Target, the UPF0235 protein Tola_0962 from Tolumonas auensis: MAGFRKENDEVWLDVYIQPKASRDQIQGWHGEELKIAITAPPVDGQANAHLIKFLAKQFKVAKSQIVIHKGELGRHKTVRITSPQQLPAILDQSAD

Starting binder, a 90-residue minibinder: SAIINKVADLIYDVGDMFYEVDEKRKEAWKDMKKEVKKFMKAIKENDIKELKKVVKKIKKILGKYPDSKLLKELAKALDELIKLMEKANQ

Computed backbone of the complex, before any changes:
């Protein structure tokens, strides 16, 4: 999938975030982007921290292993995860 | 509130505008990221003095792109936000 790429010990994701959600959740693919709901309020200044914390749990990595490569202020982001210990189920199904 | 949500949505839209950043925009993007972080903190702390300072800097950065409807809309919403917060503190 174009929005999910594995290179050696790194995973690269193209994501679209929806803040102000009632819960953190991977909602599915929308085109080549993984749509992710995040509970952060729109102006708390910590939407990226919420995203990183959520992804750290999903990939079983430390927060420091996750970098927002592009789109730090926007809803469209490219994320790199180093040495993931697991993949969320939707990525196993998508990465045939 | 409604104006805060509107400002936040406009900041996300501006962030998406800079997703594919060229060489000239890299410095403006770094400055914008810094000021947006200060903006979010000032809102959270209800620090009107800092908020005015940050908004002035954001509007100066936005002024480098005078033909953008999106950036004009953000500047207007920021002015409205400041007026409402000043009124609430009177």
């Amino acid at each position: 999938m174009a929005g999910f790429r594995k290179e050696n010990d790194e995973v690269w994701l193209d994501v679209y975030i929806q803040p102000k959600a009632s819960r953190d959740q991977i909602q599915g693919w929308h085109g080549e982007e993984l749509k992710i709901a995040i509970t952060a309020p729109p102006v708390d200044g910590q939407a990226n921290a919420h995203l990183i914390k959520f992804l750290a749990k999903q990939f079983k990595v430390a927060k420091s292993q996750i970098v927002i490569h592009k789109g730090e202020l926007g809803r469209h982001k490219t994320v790199r995860i180093t040495s993931p210990q697991q993949l969320p189920a939707i990525l196993d199904q998508s990465a045939d | 509130s409604a104006i805060i949500n509107k400002v936040a949505d406009l900041i996300y839209d501006v962030g998406d505008m800079f997703y594919e950043v060229d060489e000239k925009r890299k410095e403006a993007w770094k400055d914008m990221k810094k000021e947006v972080k200060k903006f979010m903190k000032a809102i959270k702390e209800n620090d009107i003095k800092e908020l005015k300072k940050v908004v002035k800097k954001i509007k100066k950065i936005l002024g480098k792109y005078p033909d953008s409807k999106l950036l004009k809309e953000l500047a207007k919403a920021l002015d409205e936000l400041i007026k409402l917060m000043e009124k609430a503190n009177q």

The site lay mostly on target loops: Pro19 and Lys20, the stretch from Pro41 to Asp44, and the stretch from Gly71 to Arg75, with adjoining strand residues including Lys70, His76 and Thr78. The binder faced it with its first two helices and the loop between them. Every structure, gain, loss and neutral result described here was computed rather than measured. Each trial was compared with the baseline, the best design up to that point.

## Trial 1: Asp9Phe

Binder Asp9, in helix 1, formed a salt bridge with target Arg75. Replacing it with phenylalanine gave a large predicted loss, and the baseline was kept. The variant could not be placed reliably on the target. In this setting, the ring apparently could not make up for the missing charge pair.

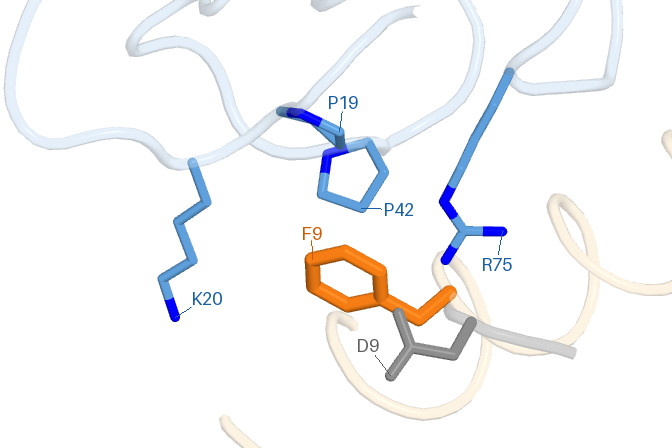
Asp9Phe near target Pro19, Lys20, Pro42 and Arg75, with the old side chain gray, the new one orange and target residues blue. Each close-up shows one of several predicted models, with close polar atoms joined by dashes; the discussion ignores those that don't recur across predictions.

## Trial 2: Glu20Gly

Glu20, in the binder's loop, paired with target Lys70. The change to glycine was predicted to be harmless but no improvement, so it was not adopted. Gly20 made no lasting contact, while binder Asp16 gained a salt bridge with target Arg75. The Lys70 pairing was probably dispensable, or offset by the new one.

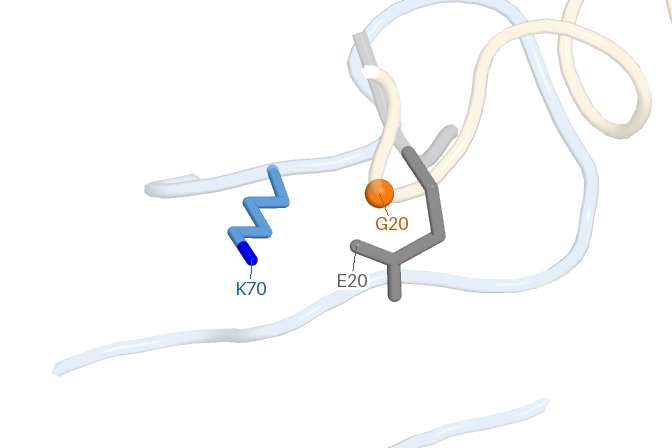
Glu20Gly beside target Lys70.

## Trial 3: Tyr12Trp

Tyr12, in binder helix 1, lay against target Ile17, Pro19, Gly74 and Arg75. With tryptophan, predicted affinity was lower, and tyrosine stayed. Trp12 reached further, to target Ala47, Leu73 and Lys77, and hydrogen-bonded to the Pro42 backbone. However, binder Lys33 lost its salt bridge with target Glu72, and binder Met40 left target Gly45. The larger ring may have won local contacts by unsettling helix 2.

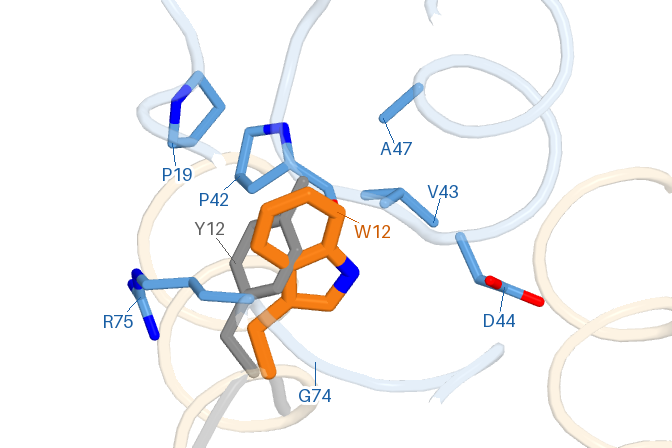
Tyr12Trp among target Pro19, Pro42, Ala47, Gly74 and Arg75.

## Trial 4: Asp16Gln

Binder Asp16, in helix 1, touched target Gly74 and His76 and hydrogen-bonded to the backbone of Arg75 and His76. Computed binding went down sharply with glutamine, which was discarded. No dependable complex emerged. A short carboxylate is well suited to accepting backbone hydrogen bonds, and the longer, neutral amide probably could not reproduce that fit.

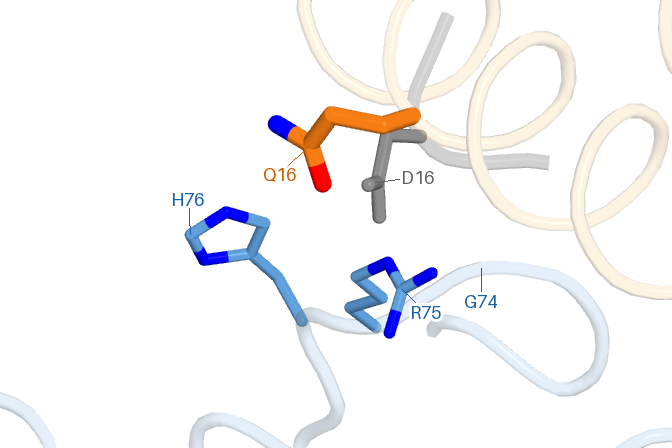
Asp16Gln beside target Gly74, Arg75 and His76.

## Trial 5: Tyr19Leu

Tyr19, in the binder's loop, rested on target Lys70, Gly71, His76 and Lys77 and hydrogen-bonded to Thr78. Leucine was expected to reduce affinity and was not retained. It touched only Lys70, and binder Glu20 lost its salt bridge with that lysine. Lacking a broad ring and a hydroxyl, leucine seemed unable to span this surface.

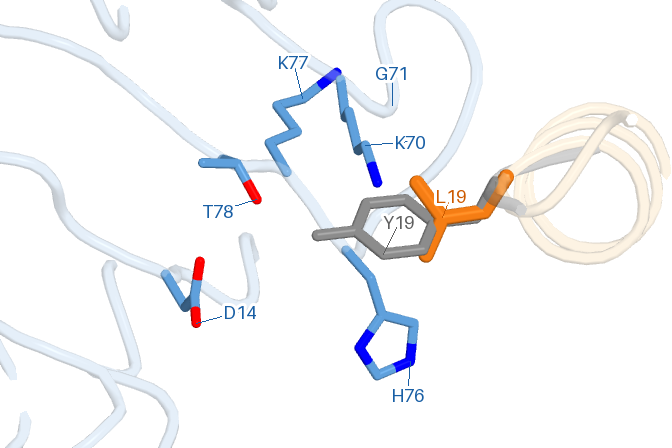
Tyr19Leu near target Lys70, Gly71, His76, Lys77 and Thr78.

## Trial 6: Met40Ser

Met40, in binder helix 2, leaned on target Val43 and Gly45. Serine brought a predicted gain, and this variant became the baseline. Ser40 touched Val43 and Asp44 and hydrogen-bonded to the Gly45 backbone. Binder Asn5, Met32 and Phe39 gained contacts with target Pro42, Leu73 and Val43, respectively, while binder Ile4 and Val36 lost theirs. A small polar side chain may have let the helices settle more comfortably around this loop.

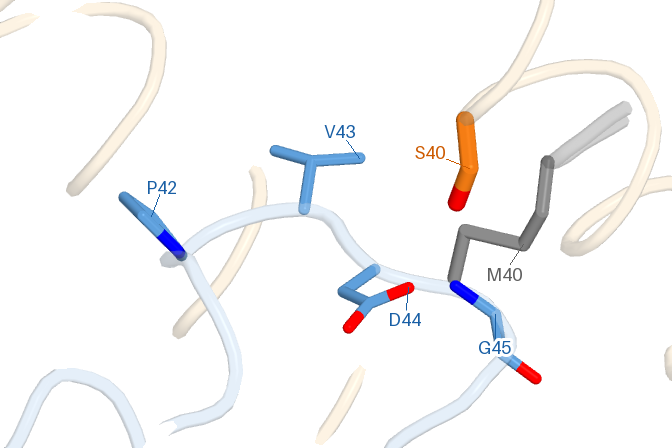
Met40Ser beside the target loop from Pro42 to Gly45.

## Trial 7: Asn5Leu + Asp9Phe + Trp29Tyr + Val36Asp

In binder helix 1, Asn5 touched target Pro42, and Asp9 now paired with both Lys20 and Arg75. In helix 2, Trp29 lay on target Glu72 and Leu73, while Val36 had no persistent partner. Together, the replacements were expected to enhance affinity, and all four entered the baseline.

Leu5 met target Lys20, and Phe9 covered Pro19, Lys20 and Pro42. Tyr29 and Asp36 both touched Leu73, with Tyr29 also hydrogen-bonding to its backbone. Binder Ile11 and Tyr12 gained Leu73 contacts, although Asp16 lost its hydrogen bond to target His76. Broader nonpolar packing plausibly helped, but no single replacement could be credited. Asp9Phe had been predicted to be very harmful in trial 1, so its effect seemed to depend on the surrounding residues.

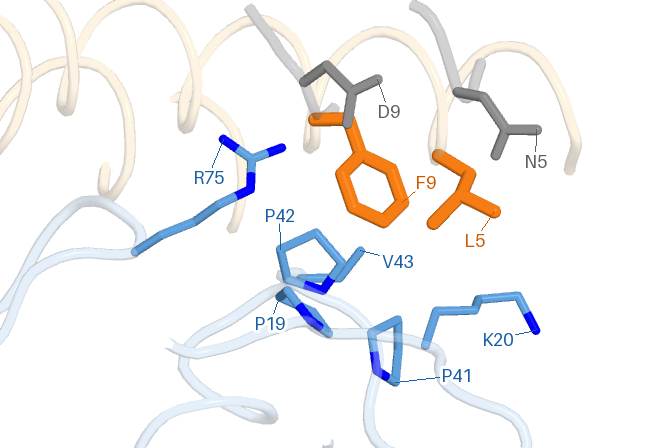
Asp9Phe and Asn5Leu near target Pro19, Lys20, Pro41, Pro42 and Arg75.

## Trial 8: Asp16Leu

Binder Asp16 now touched target His76 and held Arg75 through both a salt bridge and a backbone hydrogen bond. With leucine, predicted affinity was far lower, and the baseline stood. The binding arrangement became uncertain. A hydrocarbon side chain can make neither polar interaction, and this result, alongside that for glutamine, suggested a need for the carboxylate itself.

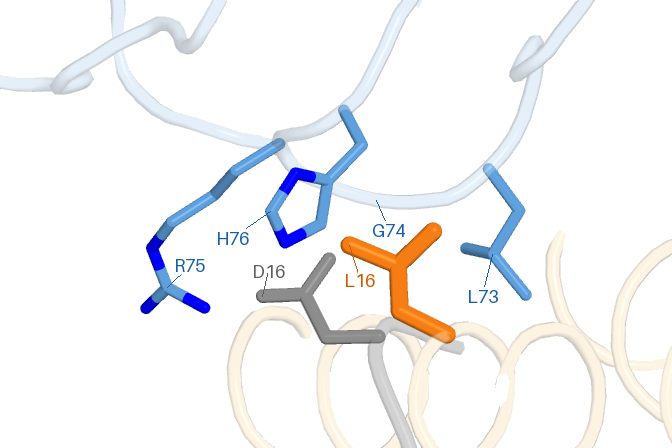
Asp16Leu, laid onto the earlier design's pose, near target Leu73, Gly74, Arg75 and His76.

## Trial 9: Tyr19His

Binder Tyr19 covered target Lys70, Gly71 and His76. Histidine was predicted to be harmful and was set aside. It only grazed those residues, and the salt bridge from binder Glu20 to target Lys70 disappeared again. Although aromatic, histidine was probably too small to fill the space, much as leucine had been.

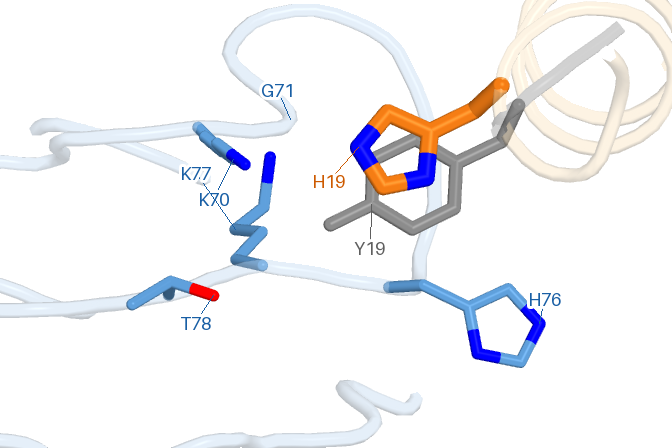
Tyr19His near target Lys70, Gly71, His76 and Thr78.

## Trial 10: Val21Gly

Val21, in the binder's loop, had no regular contact with the target. Computed binding went up with glycine, which joined the baseline. Gly21 had no target partner either. Elsewhere, binder Ala8 gained contact with target Val43, and binder Lys37 lost its salt bridge with target Glu72. These shifts did not clearly explain the result, though glycine may have eased the turn between the helices.

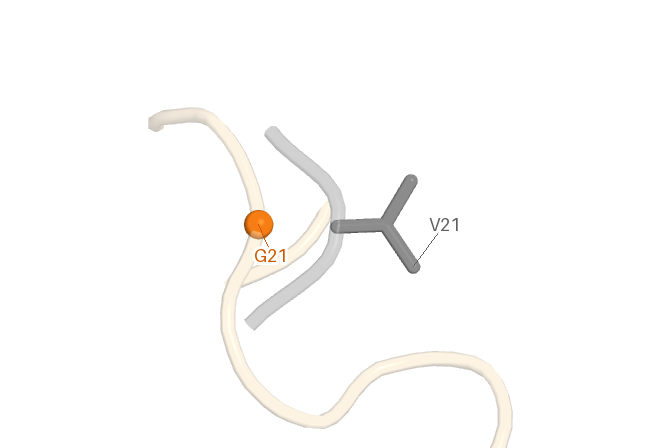
Val21Gly, with no target residue close enough to be drawn.

## Trial 11: Asp13Asn

Asp13, in binder helix 1, made a salt bridge with target Arg75. Asparagine caused a steep predicted loss, so aspartate remained. The variant had no well-defined position on the target. Because asparagine keeps roughly the same shape but removes the charge, the pairing with Arg75 was likely essential here.

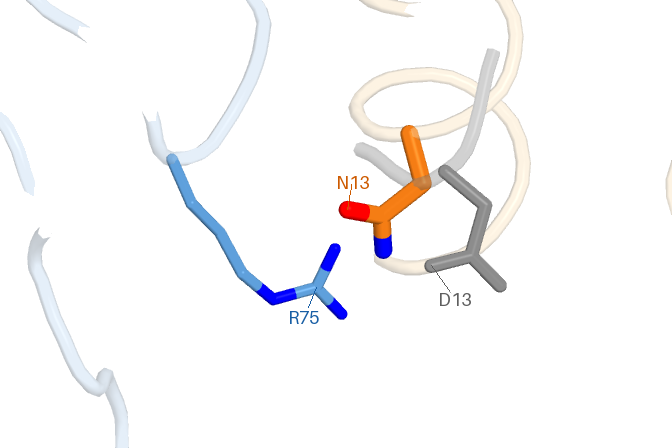
Asp13Asn, laid onto the earlier design's pose, beside target Arg75.

## Trial 12: Phe9Trp

Binder Phe9 sat against target Pro19, Lys20 and Pro42. Tryptophan was expected to reduce affinity greatly and was rejected. Trp9 kept the proline contacts but exchanged Lys20 for Arg75. Binder Leu5 moved from target Lys20 to Pro41, and binder Tyr12 left Pro19 while gaining hydrogen bonds to Asn48 and Lys77. The bulkier ring probably displaced helix 1, at a cost those bonds did not repay.

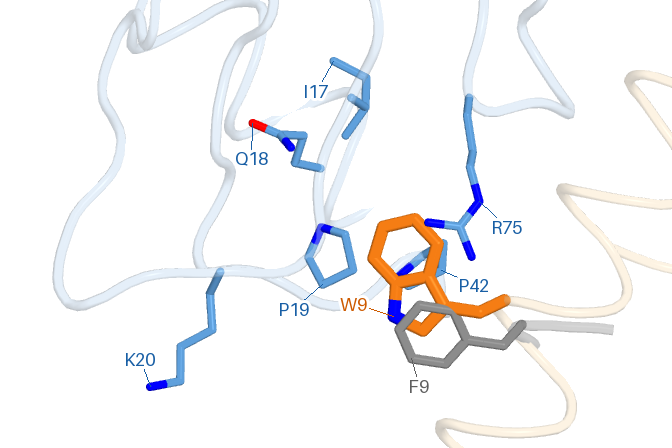
Phe9Trp near target Pro19, Lys20, Pro42 and Arg75.

## Trial 13: Ile11Glu + Tyr19His + Ser40His + Lys44Met

Binder Ile11, in helix 1, touched target Leu73, and Tyr19 covered Lys70, Gly71 and His76 while hydrogen-bonding to Thr78. In helix 2, Ser40 and Lys44 both met target Asp44, the lysine through a salt bridge. Predicted affinity was lower for the combination, and none of it was kept.

Glu11 and Met44 barely reached their partners, and His19 retained only Lys70. His40 touched target Val43 and Asp44 and hydrogen-bonded to the Asp44 backbone. Given trial 9, Tyr19His probably contributed to the decline, but the other effects could not be separated.

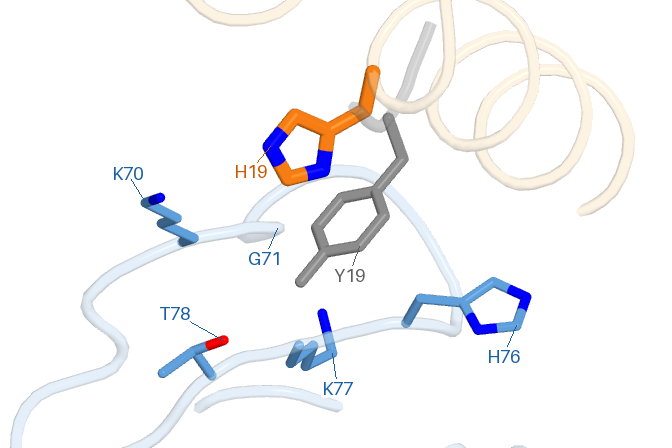
Tyr19His, one of this trial's replacements, near target Lys70, Gly71, His76 and Thr78.

## Trial 14: Leu5Met + Gly15Asp + Tyr19Gln + Ser40His

In binder helix 1, Leu5 touched target Lys20, and Gly15 brushed Leu73. Binder Tyr19 occupied its patch between target Lys70 and Thr78, and Ser40 met Asp44. Computed binding fell steeply, leaving the baseline unchanged. No convincing complex was obtained. Losing the tyrosine ring and crowding a charge against Leu73 were both plausible causes, though neither was isolated here.

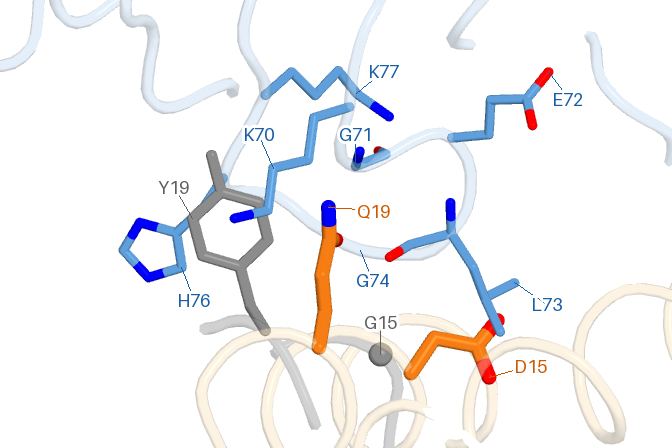
Tyr19Gln and Gly15Asp, laid onto the earlier design's pose, near target Lys70, Gly71, Leu73, Gly74 and His76.

## Trial 15: Ile4Leu

Ile4, near the start of binder helix 1, only skimmed target Val43. Leucine left predicted affinity essentially unchanged and was not carried forward. Its contact was equally faint, suggesting that side-chain branching mattered little at this edge of the interface.

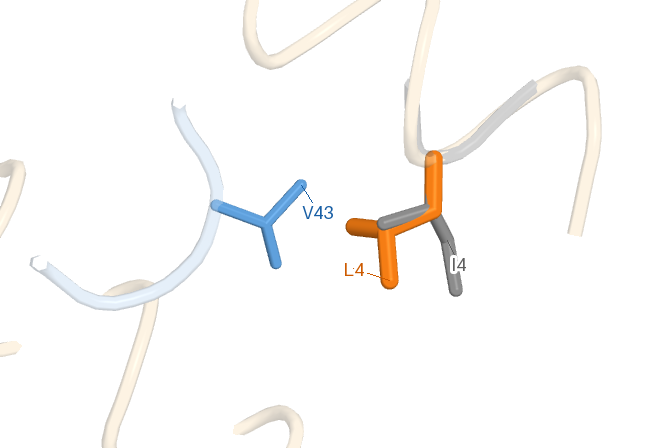
Ile4Leu beside target Val43.

## Trial 16: Phe9Val + Tyr12Val + Asp36Val + Lys44His

Binder Phe9 and Tyr12 together covered target Pro19, Lys20, Pro42 and Leu73 through Arg75. Binder Asp36 touched Leu73, and Lys44 paired with target Asp44. The set was predicted to be very harmful and was dropped. The variant found no reliable docking position. Shrinking both rings to valine may have hollowed out the center of the interface, although the other replacements could also have contributed.

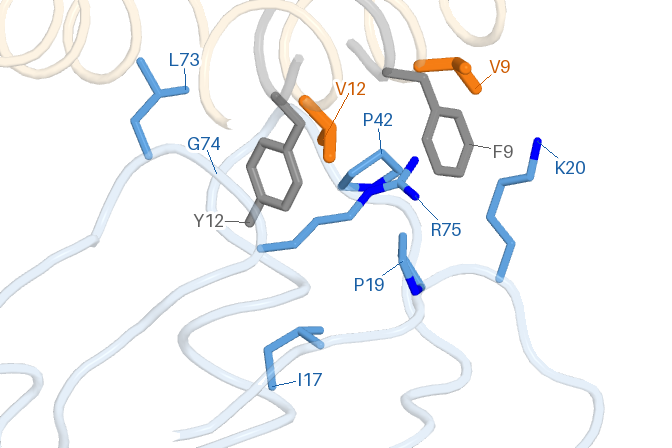
Tyr12Val and Phe9Val near target Pro19, Lys20, Pro42, Leu73 and Arg75.

## Trial 17: Ile11Val

Binder Ile11 rested against target Leu73. Valine was predicted to be neutral, and the baseline was retained. Val11 preserved the contact, though binder Lys33 lost its salt bridge with target Glu72. A slightly smaller nonpolar side chain appeared sufficient.

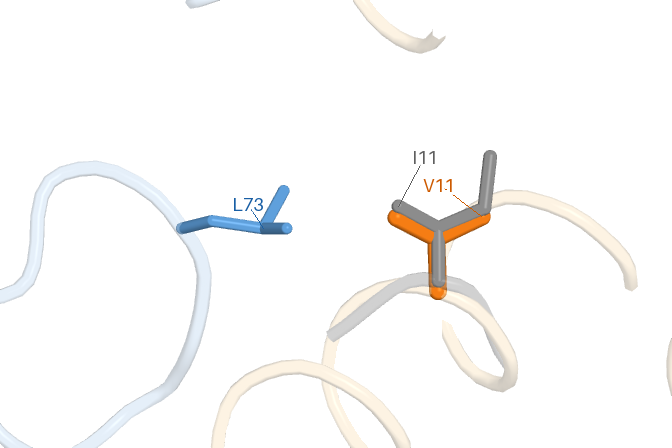
Ile11Val beside target Leu73.

## The resulting design

The best design was the one reached in trial 10: SAIILKVAFLIYDVGDMFYEGDEKRKEAYKDMKKEDKKFSKAIKENDIKELKKVVKKIKKILGKYPDSKLLKELAKALDELIKLMEKANQ

It carried Asn5Leu + Asp9Phe + Val21Gly + Trp29Tyr + Val36Asp + Met40Ser. Its predicted affinity was far higher than that of the starting binder, and its interface was modelled with confidence.

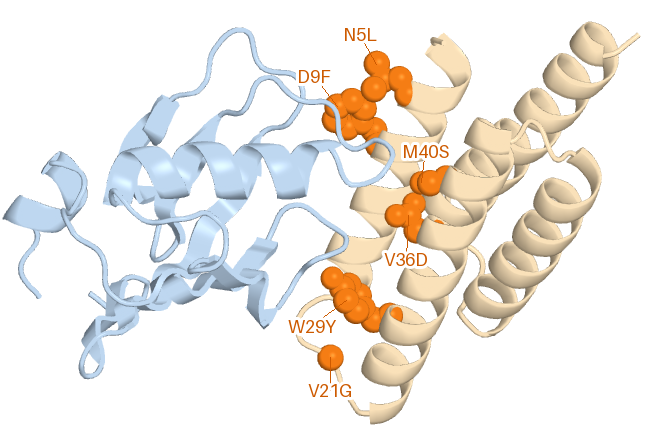
The whole final complex, with the target pale blue, the binder pale orange and side chains that differ from the start shown as orange spheres.

## What the target wants

The predictions favored aspartates at binder positions 13 and 16, engaging the charge and backbone of target Arg75. Beside them, they favored Tyr12 between the target loops and, in the final setting, Phe9 over target Pro19, Lys20 and Pro42. Binder Tyr19 was preferred for spanning target Lys70, Gly71 and His76 and reaching Thr78.

Around this core, the best design surrounded target Leu73 with residues including Ile11 and Tyr29. Serine was favored over methionine at binder position 40, next to target Asp44, and glycine over valine at loop position 21. Binder positions 4, 11 and 20 tolerated leucine, valine and glycine, respectively.

The predictions argued against removing the charge at 13 or 16, enlarging 9 or 12 to tryptophan, and shrinking Tyr19. They favored rings of the right size and well-placed charges over simply adding contacts.